# Mutating an antibody Fv against holo-[acyl-carrier-protein] synthase

The target was holo-[acyl-carrier-protein] synthase.

Target sequence: MIKGIGIDIIEVVRIKKAVEKNSRFLQRIFTENEIKYFEENSLQTVSIAGNFAAKEAVVKALGTGLRAFSWTEMEIQRNSLGKPSVVLYGRAKRVAETLGVHQMLITISHSKDYAVAQAIALENLQPIKGSVEIYENCK

Starting Fv: VH: EVQLVQSGAEVKKPGASVKVSCKASGYTKTLGVIHWVRQAPGQGLEWIGGIYATWKIKVYRRKFQGRVTMTADTSTSTVYMELSSLRSEDTAVYYCAREAYSGSFPVWGQGTLVTVSS VL: DVQVTQSPSSLSASVGDRVTITCRSSQSLLDSDGKNYLSWYLHKPGKAPQLLIYEASKRASGVPDRFSGSGSGTDFTLTISSLQPEDFATYYCMQNNYWPVTFGQGTKVEIK

This is the structural model for those sequences.
């Protein structure tokens, strides 16, 4: 059962501007693992913007705003094929559990100038043969 | 195991420029965020600016805006700080430092003395 | 800009003494992640600064346990429980919750 849906779009240039205004911007938004991933794979700012948009979309899908938890309690991970998923920690995890959300699906797309992400908050689902393929977010 | 090695001491005249290098060794892939900090004789530590080496995003302290340029060459694991229009008050030891995720600076270069005199 | 102010600016002490240095910030250094972005450094002439304490209270790798940090928000303390000969140096606090990164003015610990 879908418990919530969120979408966010962001201008890529805003990442550079945000870092210039607040030098700890990346560290406030992203976990150490995420920053390592960005640096080790030399990801362009458009990919960083994608991860930021994904976190915004997750917050919107939960419907609670950021007062309930911090940005670094959400971690965008990628498997060996580059497929994104989200792991929730701490207060973010407890908020999701309280809302009956057991799975969070995300998708990210970007162009040169924009990144967009969508998040779908799901109550515990089992795969349905011959219908929608649902990605597991747990790691 | 990560080390930062800086270029050697420099003597400059007022109005000249200086470019100090900071080369990282002993790590696998990334420079991370490199900061530049100086200490003038009899003074405390003063932050000049920082660079996200991978994306070449730079932030300078306002007092240095327009005189400082930071660049990164990730292929050689080196960052540079160039300070122009030198004055005698720019005489200082210049350090590079690498920021850890904690926001602290666990790794520093050995320092580069820049002397500005007529 | 965030101001960080150390006290005292200098002190004289003997080997074995307990030394306490304070750092006060004009704005809270406690971020929304529950961590304080305040660190302490030891600096000797001719040497690079050396990290002692990060996140207000965590000792850096290889730092002796006589060094401890405490405090949260705007008020922080570095304590050296039993001063050793190698501890005569200038000590700085640094905030990195906001850029520009700012340092305290330094506390010179001299042999009595």

Every structure and every effect on binding described here came from computation, not from experiment.

## Step 1. H:Thr54Ser

When H:Thr54Ser was introduced, the predicted verdict for binding was severe impairment. (H: and L: mark the binder's heavy and light chains, each numbered sequentially; target residues have no prefix.)

In CDR-H2, H:Thr54 had only grazed Glu39 and Ser42, yet the serine variant could not be placed reliably on the target. Such light contacts did not explain the loss, although threonine's branched side chain may have helped shape the loop. The starting design remained the incumbent, the best so far.

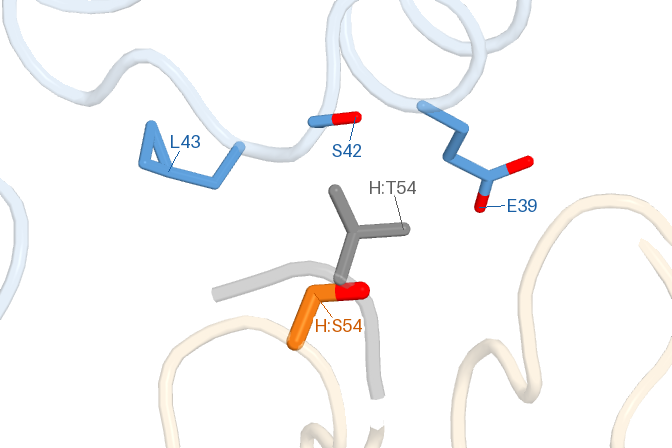
H:Thr54Ser, with the old side chain gray, the new one orange, and target residues Glu39, Ser42 and Leu43 blue. Each close-up shows one of several predicted models, with close polar atoms joined by dashes; the description keeps to bonds found in a majority of the models.

## Step 2. L:Trp99Ser

With L:Trp99Ser adopted, the target was predicted to be held far more tightly.

This CDR-L3 tryptophan had rested against Ser23 and hydrogen-bonded to it. Serine bonded to both the side chain and the backbone of Ser23. H:Tyr52 and H:Val59 also closed onto Ser23, and H:Tyr101 gained a hydrogen bond to the Gln27 backbone, although H:Glu99 lost its salt bridge with Arg24. In this setting, the smaller residue may have let the neighbouring loops settle better. The variant became the incumbent.

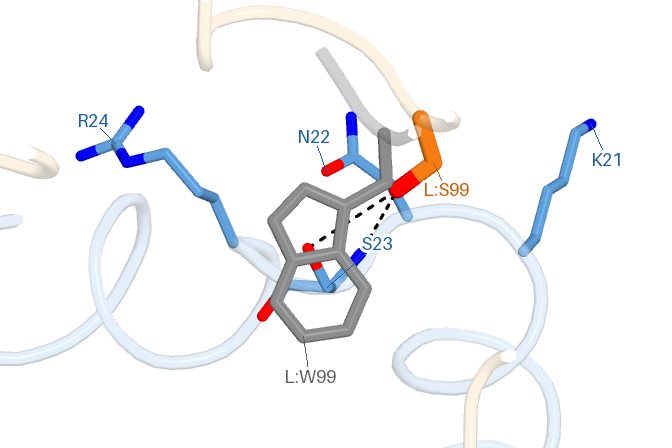
L:Trp99Ser beside target residues Lys21, Asn22, Ser23 and Arg24.

## Step 3. H:Trp55Ser + H:Tyr101Asn

Here H:Trp55Ser + H:Tyr101Asn sharply lowered predicted binding.

H:Trp55 of CDR-H2 had nestled among Leu26, Phe38, Glu39, Thr45 and Ile48 while hydrogen-bonding to the Leu43 backbone. H:Tyr101 of CDR-H3 had lain against Gln27, Thr31 and Glu32, bonding to the backbones of Gln27 and Phe30. No dependable binding mode emerged for the variant, presumably because small polar residues could not cover the same surface as aromatic rings. Neither mutation could be blamed individually, and both were discarded.

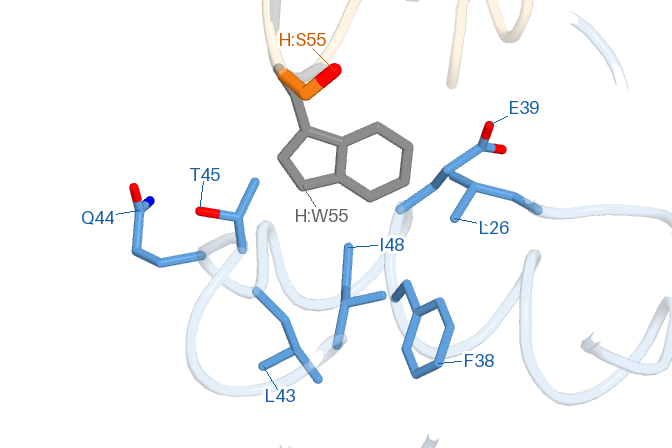
H:Trp55Ser laid onto the earlier design's pose, among target residues including Leu26, Phe38, Glu39, Leu43 and Ile48.

## Step 4. H:Gly103Asn

When H:Gly103Asn was introduced, the computed result was a large loss of binding.

H:Gly103, in CDR-H3, had only brushed Arg24, and with asparagine the Fv's position on the target became uncertain. The site may have lacked room for a side chain, or required a backbone conformation that glycine adopts most easily. Glycine was kept.

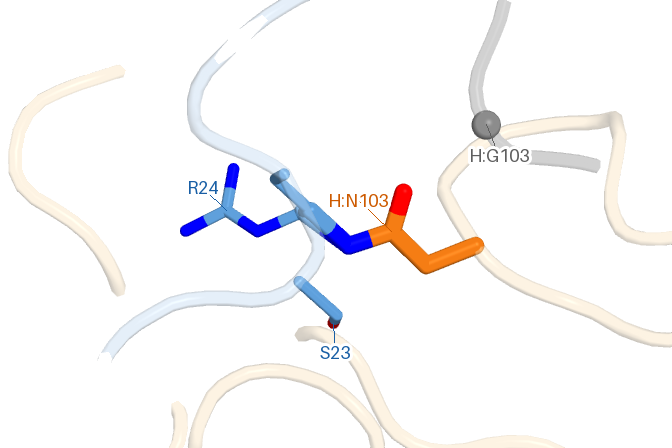
H:Gly103Asn near target residues Ser23 and Arg24.

## Step 5. H:Gly32Tyr

With H:Gly32Tyr in place, the modelled hold on the target was much weaker.

The CDR-H1 glycine had scarcely reached Glu39, whereas tyrosine lay against both Ile35 and Glu39. New hydrogen bonds joined H:Glu99 to Gln27 and the L:Asn96 backbone to Arg24. However, H:Thr30 parted from Glu40, and L:Ser99 lost its bond to the Ser23 backbone. The ring may have won its contacts by displacing the rest of the interface. The incumbent stood.

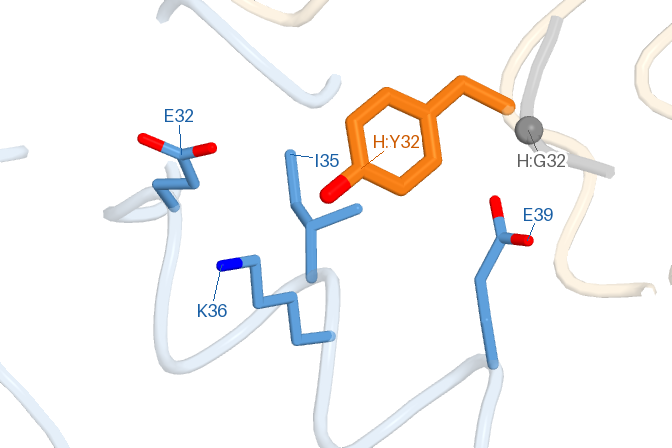
H:Gly32Tyr with target residues Glu32, Ile35, Lys36 and Glu39.

## Step 6. L:Asn96Met

Here L:Asn96Met raised predicted binding.

At this CDR-L3 position, both residues leaned on Arg24, but the arginine's other partners changed. H:Glu99 recovered its salt bridge and the H:Tyr101 backbone gained a hydrogen bond to Arg24, while L:Tyr37 lost its own. H:Val59 also left Glu20. Flexible, nonpolar methionine may have fitted the arginine's aliphatic stem and helped direct its charged tip toward the heavy chain. The mutation joined L:Ser99 in the new incumbent.

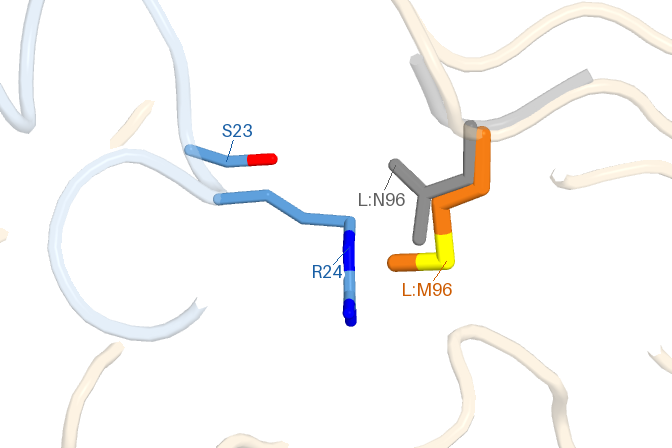
L:Asn96Met beside target residues Ser23 and Arg24.

## Step 7. L:Asn97Asp

When L:Asn97Asp was introduced, the predicted verdict for binding was essentially no change.

L:Asn97 of CDR-L3 had hydrogen-bonded to Arg28 through its side chain and backbone. Aspartate formed a salt bridge with Arg28, kept the backbone bond and added another to Asn22. The cost of stripping water from a charged group may have offset the attraction. The mutation was not retained at this step.

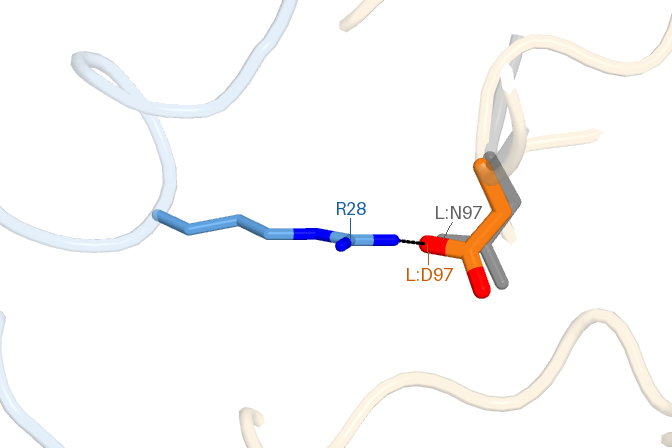
L:Asn97Asp with target residue Arg28.

## Step 8. L:Ser32Asp

With L:Ser32Asp in place, the target was expected to be held about equally tightly.

This CDR-L1 serine had no lasting contact with the target, and aspartate made only a marginal approach to Arg91. The charge was probably too peripheral to matter. The incumbent was unchanged.

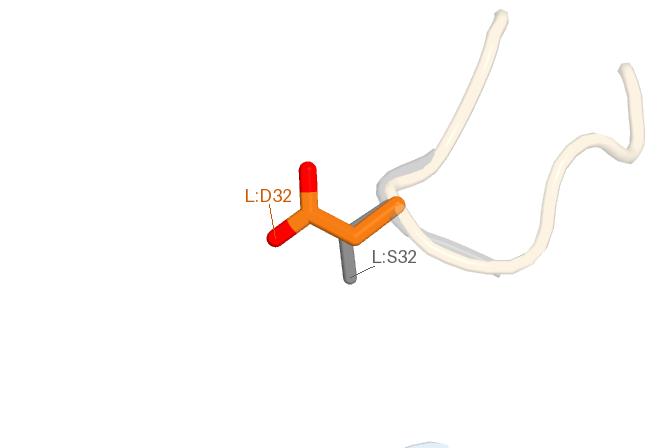
L:Ser32Asp, with no target residue close enough to be drawn.

## Step 9. L:Met96Leu

Here L:Met96Leu lowered computed binding.

Leucine still lay against Arg24, and H:Val59 regained contact with Glu20, so the contacts offered no clear explanation. Hydrophobicity alone seemed insufficient: branched leucine may have followed the arginine less closely than the longer, unbranched methionine. L:Met96 stayed.

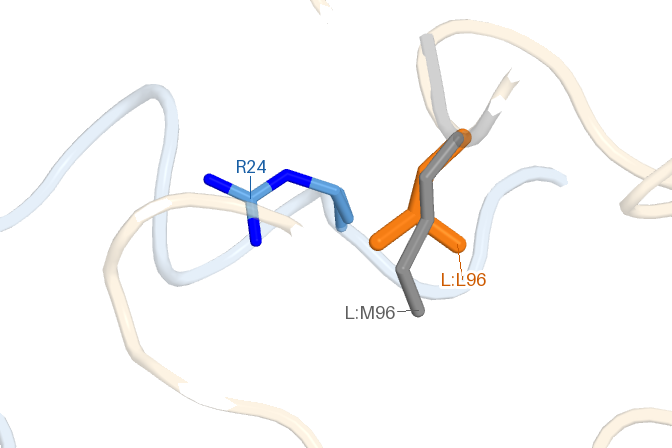
L:Met96Leu next to target residue Arg24.

## Step 10. L:Met96Asp

When L:Met96Asp was introduced, the prediction was impaired binding.

Aspartate touched Arg24, as methionine had, but formed no salt bridge despite its complementary charge. H:Val59 returned to Glu20 and H:Tyr101 bonded to the Glu32 backbone, gains that left the decline unexplained. Asparagine, leucine and aspartate had all fared worse than methionine, suggesting that reach and flexibility mattered here. Methionine was again kept.

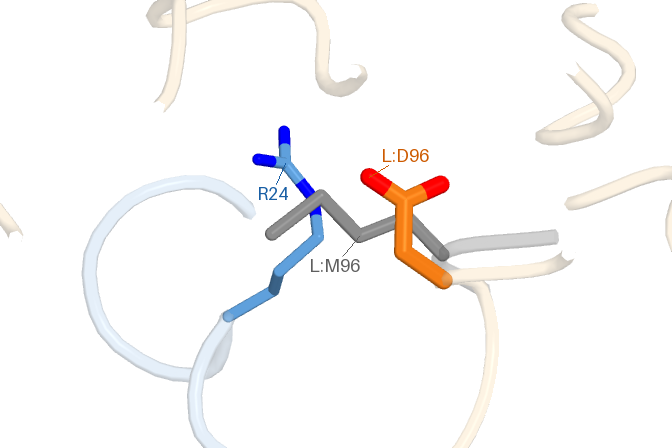
L:Met96Asp next to target residue Arg24.

## Step 11. H:Lys58Asp

With H:Lys58Asp in place, the target was predicted to be held more weakly.

The CDR-H2 lysine had made only glancing contact with Glu20. Aspartate put a negative charge near that carboxylate, and the repulsion probably outweighed new packing of H:Tyr52 against Gln27 and H:Val59 against Glu20. The mutation was dropped.

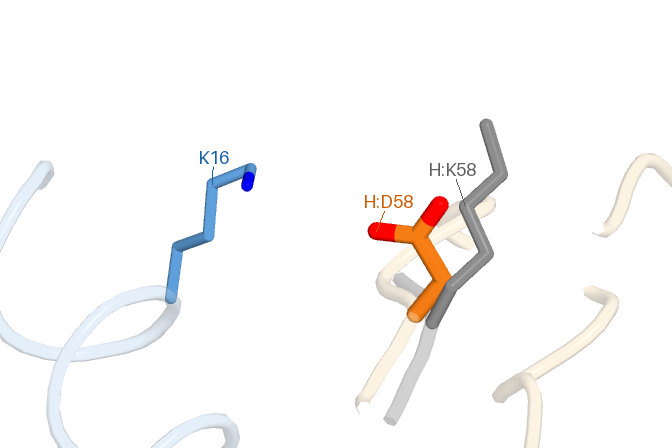
H:Lys58Asp with target residue Lys16.

## Step 12. L:Asn97Gln

Here L:Asn97Gln kept predicted binding roughly steady.

Glutamine lost asparagine's side-chain hydrogen bond to Arg28, while its backbone still bonded to Arg28 and now to Asn22 as well. The similar showing of asparagine, aspartate and glutamine suggested that this position worked mainly through its backbone. The incumbent remained.

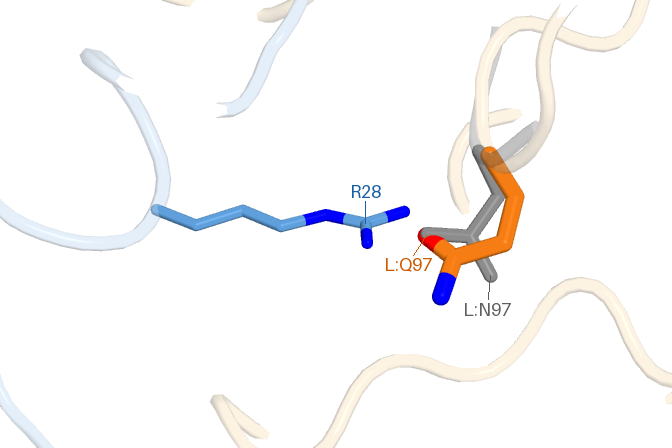
L:Asn97Gln with target residue Arg28.

## Step 13. H:Gly103Arg

When H:Gly103Arg was introduced, the computed verdict for binding was severe impairment.

Glycine had sat at the edge of Arg24, and the arginine variant yielded no trustworthy model of the complex. Charge repulsion may have contributed, but neutral asparagine had also been very costly, so crowding or backbone strain was the likelier common cause. Glycine was retained.

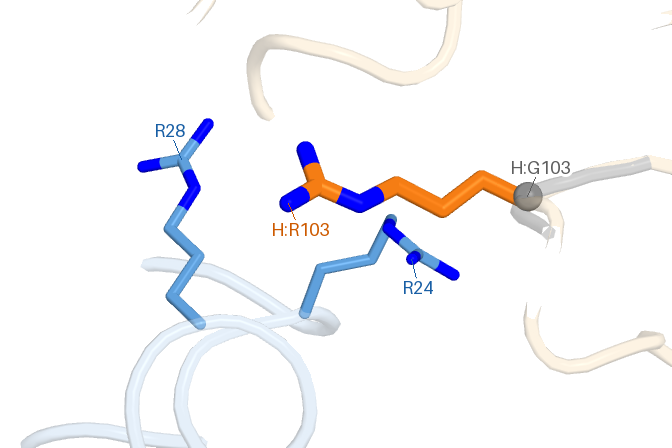
H:Gly103Arg laid onto the earlier design's pose, with target residues Arg24 and Arg28.

## Step 14. L:Asn97Asp + L:Ser99Trp

With L:Asn97Asp + L:Ser99Trp adopted, the target was predicted to be held more tightly.

L:Asp97 gave up asparagine's bonds to Arg28 and instead bonded to Ser23 through its own backbone. Where serine had hydrogen-bonded to Ser23, L:Trp99 spread across Lys21, Asn22 and Ser23 and bonded to the Val19 backbone, a broader footprint than it had in the starting design. H:Thr54 gained packing against Ser42, H:Trp55 against Gln44 and L:Asp31 against Arg24, while H:Tyr52 released Ser23 and its hydrogen bond to Gln27.

L:Asn97Asp alone had been neutral in step 7, so tryptophan appeared to help once L:Met96 and L:Asp97 were present, perhaps because CDR-L3 sat differently. Whether it needed the aspartate was not tested. The pair was carried forward.

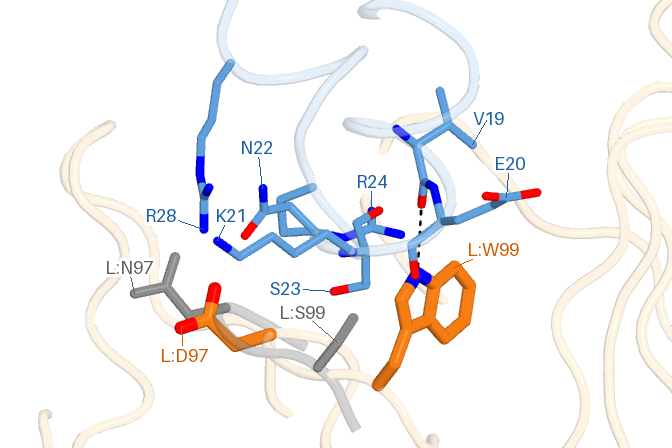
L:Asn97Asp + L:Ser99Trp with target residues Val19 through Arg24 and Arg28.

## The final design

The step 14 variant was the best overall: VH: EVQLVQSGAEVKKPGASVKVSCKASGYTKTLGVIHWVRQAPGQGLEWIGGIYATWKIKVYRRKFQGRVTMTADTSTSTVYMELSSLRSEDTAVYYCAREAYSGSFPVWGQGTLVTVSS VL: DVQVTQSPSSLSASVGDRVTITCRSSQSLLDSDGKNYLSWYLHKPGKAPQLLIYEASKRASGVPDRFSGSGSGTDFTLTISSLQPEDFATYYCMQMDYWPVTFGQGTKVEIK

Because L:Trp99 had been restored, it differed from the start only by L:Asn96Met + L:Asn97Asp. Its predicted binding was far better than that of the starting Fv, and its interface was modelled with confidence.

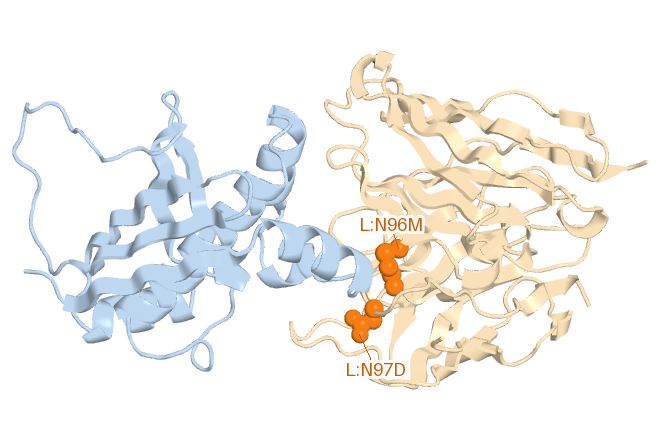
The whole final complex, with the target pale blue, the binder pale orange and the side chains that differ from the start as orange spheres.

## What the target wanted from a binder

The predictions favored aromatic anchors on the heavy chain: H:Trp55 against Leu26, Glu39, Thr45 and Ile48, and H:Tyr101 against Gln27, Thr31, Glu32 and Ile35, although these were tested only together. H:Tyr52 and H:Ile57 covered the area around Val19, and H:Lys29 and H:Thr30 met Glu40, but none of these was varied.

Around the target's arginines, the favored design combined acidic partners, H:Glu99 for Arg24 and L:Asp31 for Arg28, with the long, flexible L:Met96 against Arg24. CDR-L3 held Ser23 through backbone hydrogen bonds, and L:97 tolerated each polar residue tried. The preference at L:99 depended on its neighbours, with serine favored in the starting loop and tryptophan alongside L:Met96 and L:Asp97.

The predictions disfavored bulkier residues at H:Gly32 and H:Gly103, serine in place of H:Thr54, shorter branched side chains at L:96, and a negative charge at H:58 near Glu20. Several of these positions had hardly touched the target, so light contact was a poor guide to what could safely be changed.